Swaps in a minibinder against a BrnT family toxin

The target was a BrnT family toxin from Alphaproteobacteria.

Target sequence: MDLEYDEEKRQRTLRERGLNFSDATKVFDSLEIELVDDRFDYGEVRIISFGQIDDRPVAIVWTPRGTHRRRIISMRYVHEREIEARKRALD

Starting minibinder: HAQLLFMLKTKEQEKVKKKFSKKIEKLFKKYNLKDGKHKIKIYKGEQGKQVAATVRIKEENKDFEKELEKELKEEFPGVEVHKLPYKERR

Predicted starting complex, target first:
Amino acid sequence: MDLEYDEEKRQRTLRERGLNFSDATKVFDSLEIELVDDRFDYGEVRIISFGQIDDRPVAIVWTPRGTHRRRIISMRYVHEREIEARKRALD
Amino acid sequence: HAQLLFMLKTKEQEKVKKKFSKKIEKLFKKYNLKDGKHKIKIYKGEQGKQVAATVRIKEENKDFEKELEKELKEEFPGVEVHKLPYKERR
Repeated sequence: MDLEYDEEKRQRTLRERGLNFSDATKVFDSLEIELVDDRFDYGEVRIISFGQIDDRPVAIVWTPRGTHRRRIISMRYVHEREIEARKRALD
Repeated sequence: HAQLLFMLKTKEQEKVKKKFSKKIEKLFKKYNLKDGKHKIKIYKGEQGKQVAATVRIKEENKDFEKELEKELKEEFPGVEVHKLPYKERR
């Protein structure tokens, strides 16, 4: 699986949040839930994935670029209550 | 829970949306999946025109999943299929 991203956005996110887009595989390897992110009309399919980096919950918004490449849009730390709220919304 | 995402680049967005919906609903009935849900969205953005269908069922059903993938791939060979994991409570 290959990753791509806007390099300036990667650097800003690393500086401002301490999260590196290149570490997205850690989240994907610890997935708890993935959802289609339809909170806005982004003009494309977006997926939000919830997992962990170093035992801290992290959310990634990304979009497919074929079946083997993922474009990372954003990464942020989240609280477990957000993850549980997202699970309840699917029920 | 099981979730499937089907994505197709196409200029015939409304026609494909109707065909996706018809096949999904047909298979919900065939497998007696009354709690099945689907949402189909049309996108027009930098990546081009797309139709995407999200299909959710409360319990995993491999026969339904395989048949839906097969039927959509047969009619639309360019369709991409993504299985979206969902783990129960931690």

Every structure and binding outcome described here came from computational prediction, and none was measured.

The first candidate put phenylalanine in place of both Tyr43 and Gln50 of the binder. Tyr43, on the second strand, lay against target Gly43, Glu44 and Val45, while Gln50, on the third, only grazed the latter two. Predicted binding was far worse. Phe43 kept the tyrosine's neighbours and Phe50 found no stable partner, so the contacts did not explain the loss, and neither swap could be blamed alone.

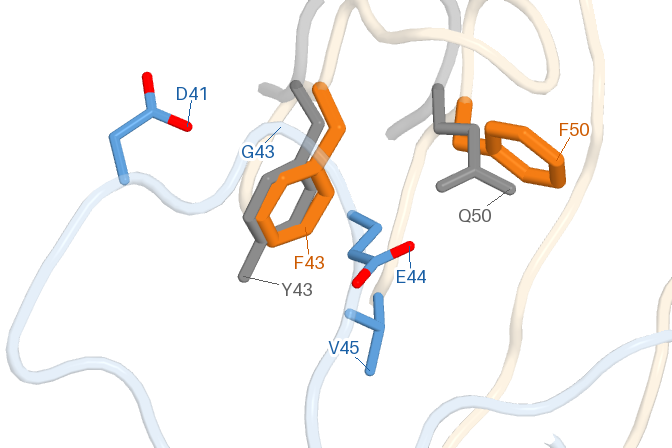
Phenylalanine in place of Tyr43 and Gln50, with old side chains in gray, new ones in orange, and target Asp41, Gly43, Glu44 and Val45 in blue. These views use one predicted model apiece and draw its polar contacts as dashes; the discussion ignores those that don't recur across predictions.

Next came valine in place of Arg90, the binder's C-terminal residue, which had no lasting contact with the target. Relative to the parent sequence, still the starting design, computed binding was essentially unchanged. The valine also stayed clear of the target, probably why it mattered so little, and it was not kept.

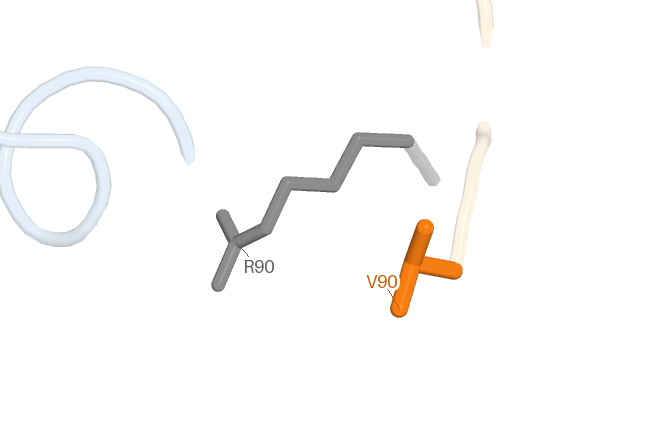
Valine in place of Arg90, with the old binder laid onto the new pose and no target residue near enough to draw.

Isoleucine in place of Leu5 altered a residue on the binder's first strand that rested on target Val36 and Ile47. In the model this looked like a downgrade. Ile5 kept Val36 but touched target Val45 instead of Ile47, and binder Arg89 lost its salt bridge to target Glu84. Branching closer to the backbone may have suited this hydrophobic patch less well.

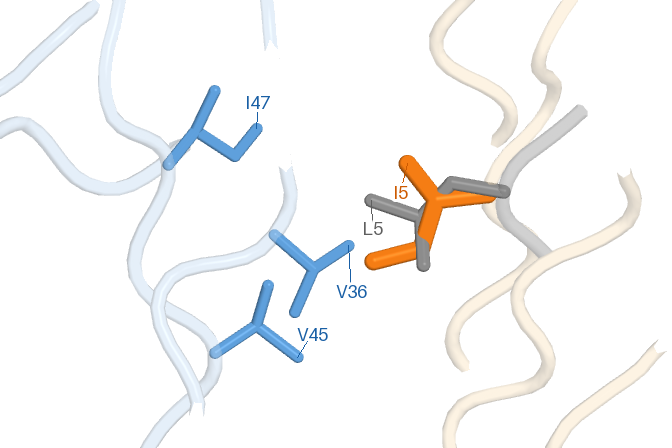
Isoleucine in place of Leu5, with target Val36, Val45 and Ile47.

Another candidate had isoleucine in place of Leu84, a binder loop residue leaning on target Glu34. The swap was predicted to be detrimental. Ile84 still met Glu34, but binder Leu5 came away from target Val36, and binder Lys87 lost some of its hold on target Glu32 and Lys87. Although new contacts formed elsewhere, the altered shape seemed to unsettle the fit.

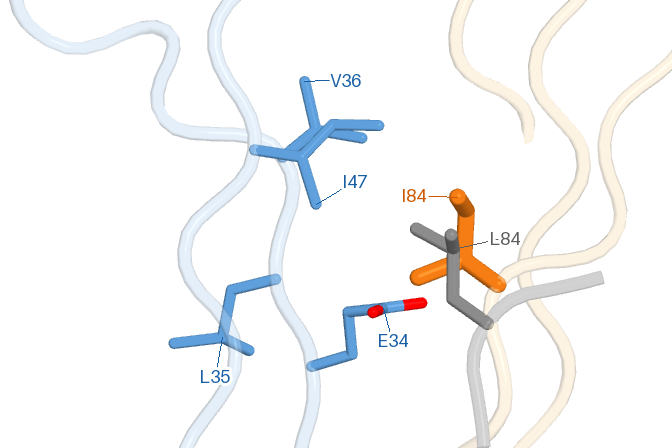
Isoleucine in place of Leu84, with target Glu34, Leu35, Val36 and Ile47.

On the binder's fourth strand, tyrosine went in place of His82, which sat against target Pro64. Predicted affinity rose, and this candidate became the parent sequence. Tyr82 kept the proline contact and added a hydrogen bond to the backbone of target Gly66. Aromatic rings sit well on proline, and the longer side chain probably brought a polar tip within reach of that loop.

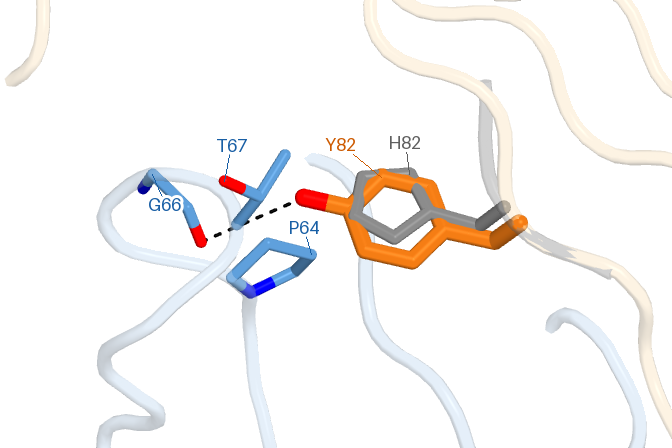
Tyrosine in place of His82, with target Pro64, Gly66 and Thr67.

Leucine in place of binder His1 came together with asparagine in place of binder Lys44. The histidine lay against target Leu90 and Asp91, and the second-strand lysine just brushed target Gly43. The modelled grip tightened, and both swaps entered the parent sequence. Leu1 rested on target Leu90, joined there by binder Gln3, while Asn44 stayed at the margin. Pairing two leucines was a plausible source of the gain, though neither swap was tested alone.

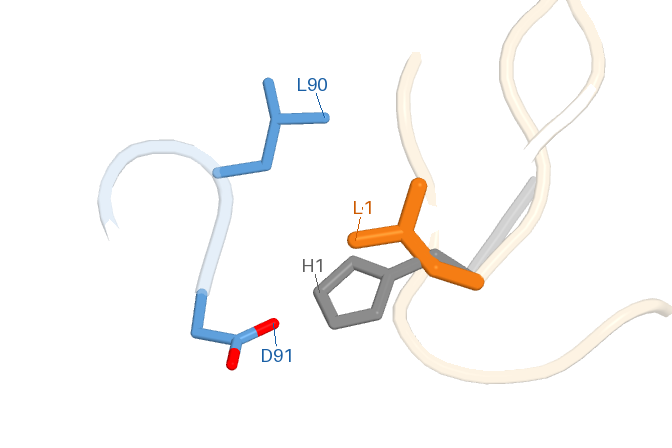
Leucine in place of His1, with target Leu90 and Asp91.

Glutamate was then tried in place of binder Tyr43, whose ring covered target Gly43, Glu44 and Val45. This candidate was predicted to bind far worse. Glu43 made a hydrogen bond to the backbone of target Glu44, but gave up Val45 and brought its negative charge close to target Asp41. Repulsion from this acidic loop and lost nonpolar contact probably both contributed.

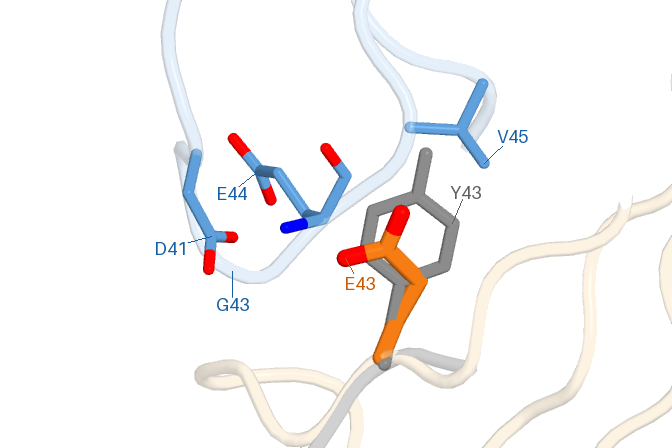
Glutamate in place of Tyr43, with target Asp41, Gly43, Glu44 and Val45.

Methionine in place of binder Tyr43 set a flexible, uncharged side chain against the same stretch of target. Computed binding deteriorated. Met43 kept the tyrosine's partners, but elsewhere binder Lys41 left target Asp38, binder Gln47 lost a hydrogen bond to target Arg65, and binder Arg89 eased off target Glu84. Touching the same residues was apparently insufficient, perhaps because the site favored tyrosine's combination of ring and hydroxyl.

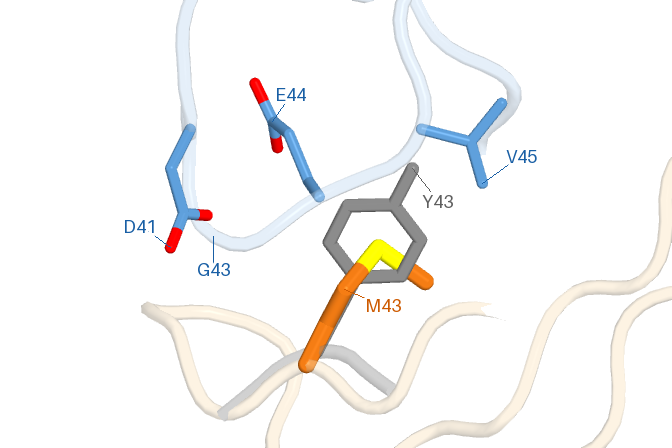
Methionine in place of Tyr43, with target Asp41, Gly43, Glu44 and Val45.

At the binder's N terminus, arginine went in place of Leu1, the partner of target Leu90. In silico it was a step down. Arg1 formed a salt bridge with target Asp91 but abandoned Leu90, and binder Arg89 lost its bridge to target Glu84. An ion pair at the chain ends, competing with water, was probably worth less than the hydrophobic contact it replaced.

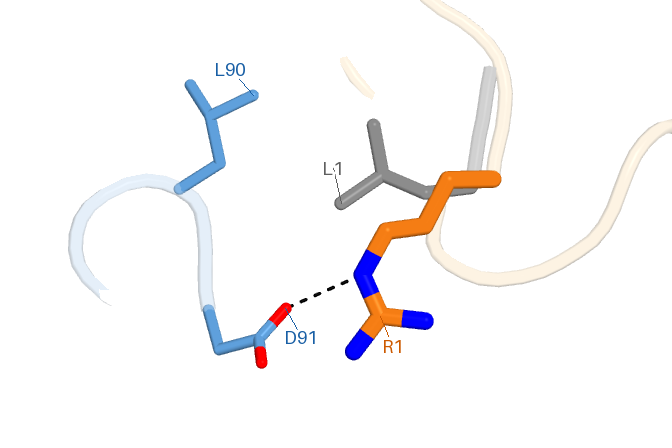
Arginine in place of Leu1, with target Leu90 and Asp91.

Lysine in place of Tyr86 changed a binder loop residue nestled among target Ile33, Lys87 and Leu90. The predicted effect on binding was unfavorable. Lys86 gained a salt bridge to target Asp91 and a hydrogen bond to the backbone of target Lys87, but no longer touched Leu90. Here too, new polar contacts seemed not to repay the loss of nonpolar ones.

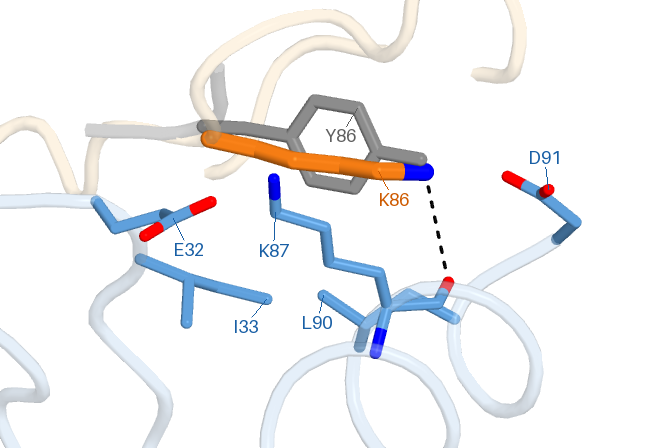
Lysine in place of Tyr86, with target Glu32, Ile33, Lys87, Leu90 and Asp91.

Next door, valine went in place of binder Pro85, which touched target Leu31 and Glu34 and shared a backbone hydrogen bond with the latter. Expected affinity increased, and Val85 joined the parent sequence. It kept those contacts and added another hydrogen bond from its backbone to Glu34, plausibly because valine has the amide hydrogen that proline lacks. Binder Leu5, Leu84 and Lys87 also picked up target Val45, Ile47 and Leu31, respectively.

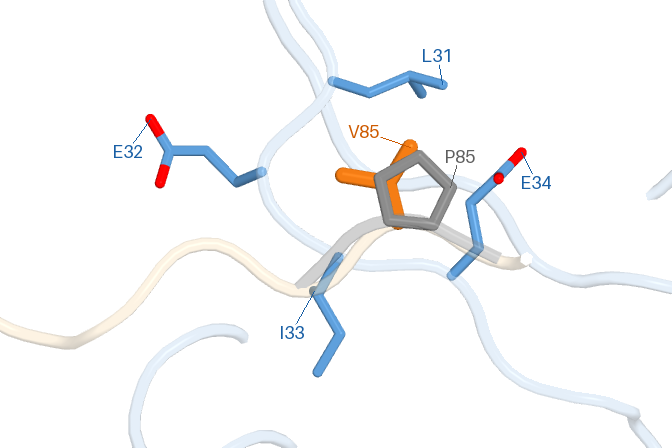
Valine in place of Pro85, with target Leu31, Glu32, Ile33 and Glu34.

The next candidate carried glutamate in place of binder Gln50, which skimmed target Val45. The modelled grip stayed about the same, and the swap was left behind. Glu50 remained just as peripheral, which probably made its charge tolerable. Binder Lys87 lost its contacts with target Leu31 at no evident cost.

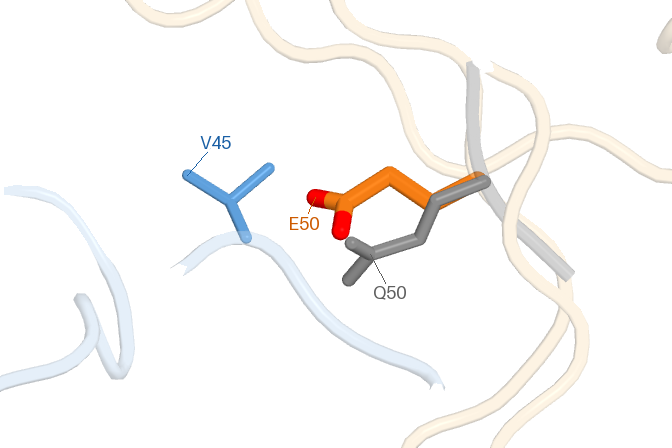
Glutamate in place of Gln50, with target Val45.

Glutamine in place of Lys41 changed a residue on the binder's second strand that lay against target Asp38. The prediction was for much poorer binding. Gln41 touched target Val36 instead and the pose shifted, with binder Leu1 and Gln3 leaving target Leu90, and Gln3 losing its hydrogen bond to the backbone of target Glu34. A long, positive side chain beside Asp38 may have helped hold the binder in register.

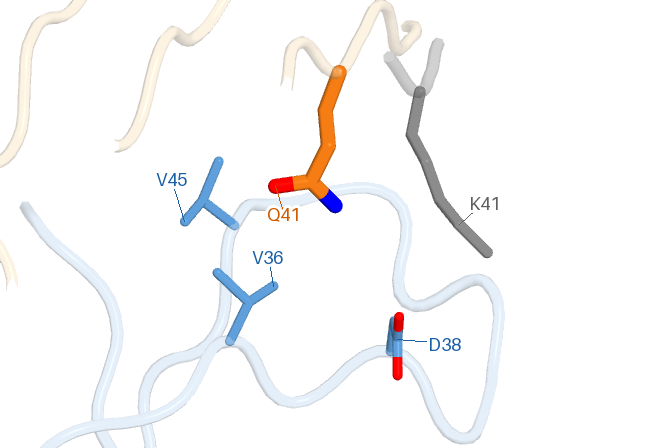
Glutamine in place of Lys41, with target Val36, Asp38 and Val45.

Phenylalanine in place of binder Tyr82 was paired with leucine in place of binder Glu88. The tyrosine engaged target Pro64 and Gly66, whereas the loop glutamate hardly reached target Lys87. Computed binding fell sharply. Phe82 touched target Val45 and Pro64 but had no hydroxyl for Gly66, and Leu88 only grazed target Leu90 and Asp91. That fitted a role for the tyrosine's hydrogen bond, although the second swap might also have been responsible.

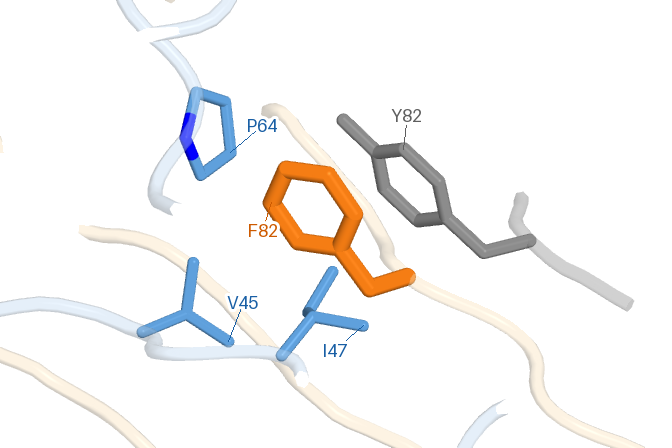
Phenylalanine in place of Tyr82, with target Val45, Ile47 and Pro64 and the old binder laid onto the new pose.

On the binder's third strand, lysine went in place of Arg56, which leaned on target Leu90. In the model it looked like a wash, and arginine stayed. Lys56 made a hydrogen bond to the backbone of Leu90 instead, suggesting that either long, basic residue could serve.

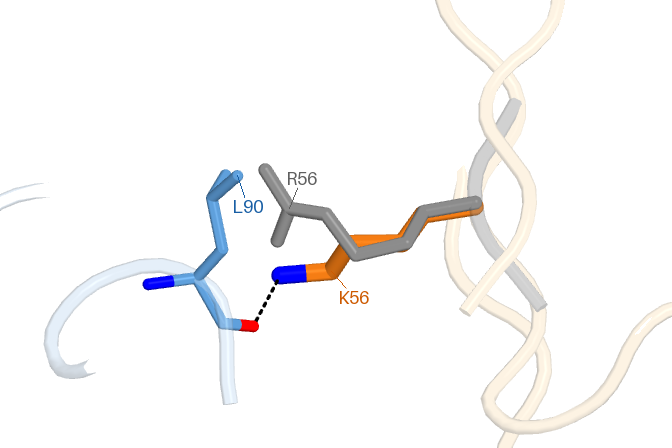
Lysine in place of Arg56, with target Leu90.

Another candidate combined isoleucine in place of Thr54, on the binder's third strand, with phenylalanine in place of Glu80, on its fourth. The threonine touched target Val36, and the glutamate target Gly66 and Thr67. The pair was predicted to be severely detrimental. The binder could no longer be placed reliably, leaving no contacts to interpret. Added bulk at either position was a possible cause.

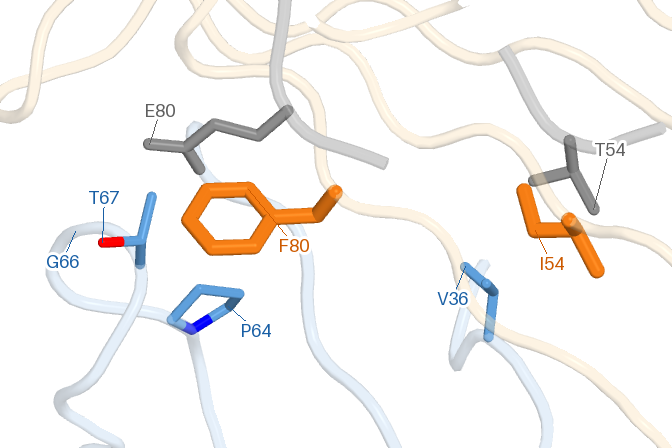
Phenylalanine in place of Glu80 and isoleucine in place of Thr54, with target Val36, Pro64, Gly66 and Thr67.

Lysine in place of binder Gln3 came with arginine in place of binder Lys87. Gln3, on the first strand, bonded to the backbone of target Glu34 and touched target Leu90, while the loop lysine lay along target Leu31 and Glu32 and made hydrogen bonds to both and to the target's own Lys87. Predicted affinity dropped steeply, and no trustworthy pose emerged. Either swap could have disturbed these hydrogen bonds, but their effects could not be separated.

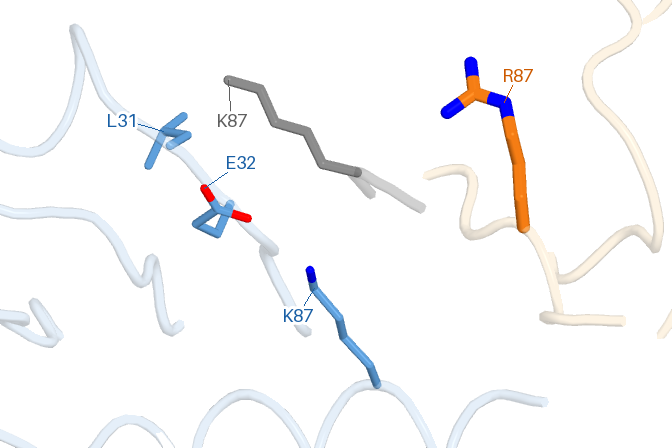
Arginine in place of binder Lys87, with the variant laid onto the earlier design's pose beside target Leu31, Glu32 and Lys87.

Tryptophan was tried in place of Lys39, which reached from the binder's second strand to form a salt bridge with target Asp38. The modelled grip loosened greatly, and the binder's position became uncertain. A bulky, neutral ring could not supply that ion pair, which was the likeliest explanation.

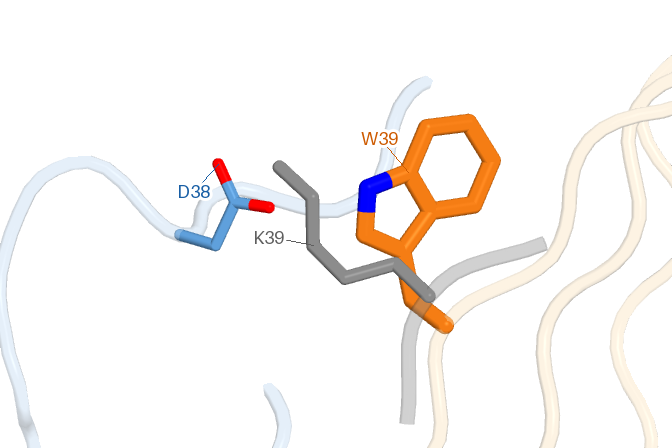
Tryptophan in place of Lys39, with the variant laid onto the earlier design's pose beside target Asp38.

Asparagine in place of binder Lys41 changed the other lysine adjoining target Asp38. This candidate was expected to bind far worse, and the model settled on no dependable arrangement. Together with the glutamine result, this suggested that a shorter, neutral amide could not stand in for lysine, though whether length or charge mattered more remained open.

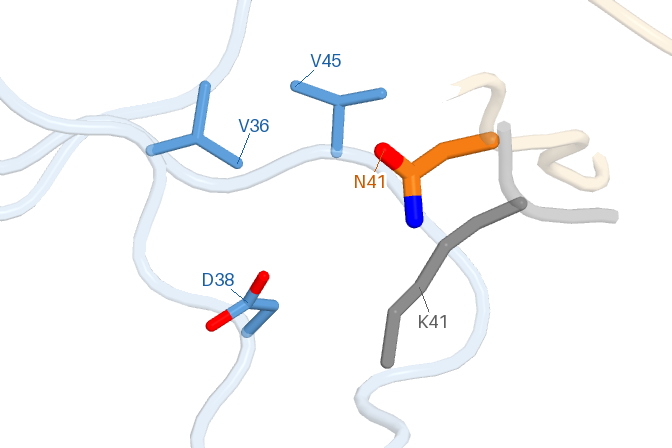
Asparagine in place of Lys41, with the variant laid onto the earlier design's pose beside target Val36, Asp38 and Val45.

The best design overall carried leucine in place of His1, asparagine in place of Lys44, tyrosine in place of His82 and valine in place of Pro85. Its interface was confidently modelled, and its predicted binding was far better than that of the starting design.

Final sequence: LAQLLFMLKTKEQEKVKKKFSKKIEKLFKKYNLKDGKHKIKIYNGEQGKQVAATVRIKEENKDFEKELEKELKEEFPGVEVYKLVYKERR

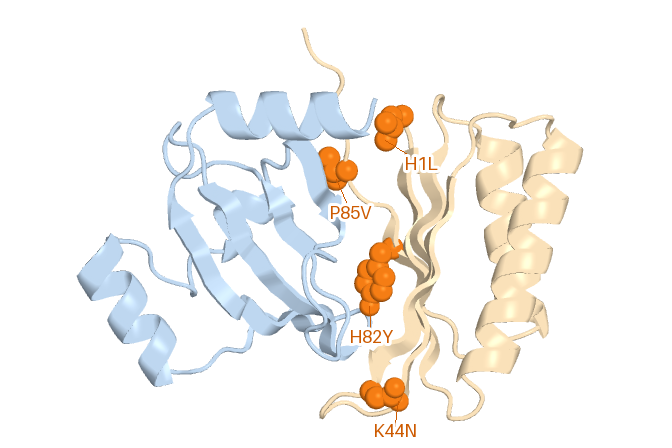
The whole final complex, with the target in pale blue, the binder in pale orange and the side chains that differ from the start as orange spheres.

Overall, the predictions favored a binder whose residues 84 to 87 ran along target Leu31 to Glu34 and paired with that backbone. Within this binder segment they preferred leucine at 84, valine with its free backbone amide at 85, and tyrosine at 86, alongside the retained Lys87. Binder Leu5 and Met7 covered the hydrophobic surface formed by target Val36, Val45, Ile47 and Pro64, although Met7 was never varied. Around that core, the models favored lysines at binder positions 39 and 41 beside target Asp38, tyrosine at 43 against target Gly43 to Val45, tyrosine at 82 reaching target Pro64 and Gly66, and a nonpolar residue at 1 against target Leu90.

The predictions argued against giving up target Leu90 for a salt bridge to Asp91, putting an acid near target Asp41, replacing either lysine beside Asp38 with a neutral residue, or using isoleucine at binder positions 5 and 84. The paired swaps at binder positions 54 and 80, and at 3 and 87, were also strongly disfavored, whereas the single swaps tried at 50, 56 and 90 made little computed difference.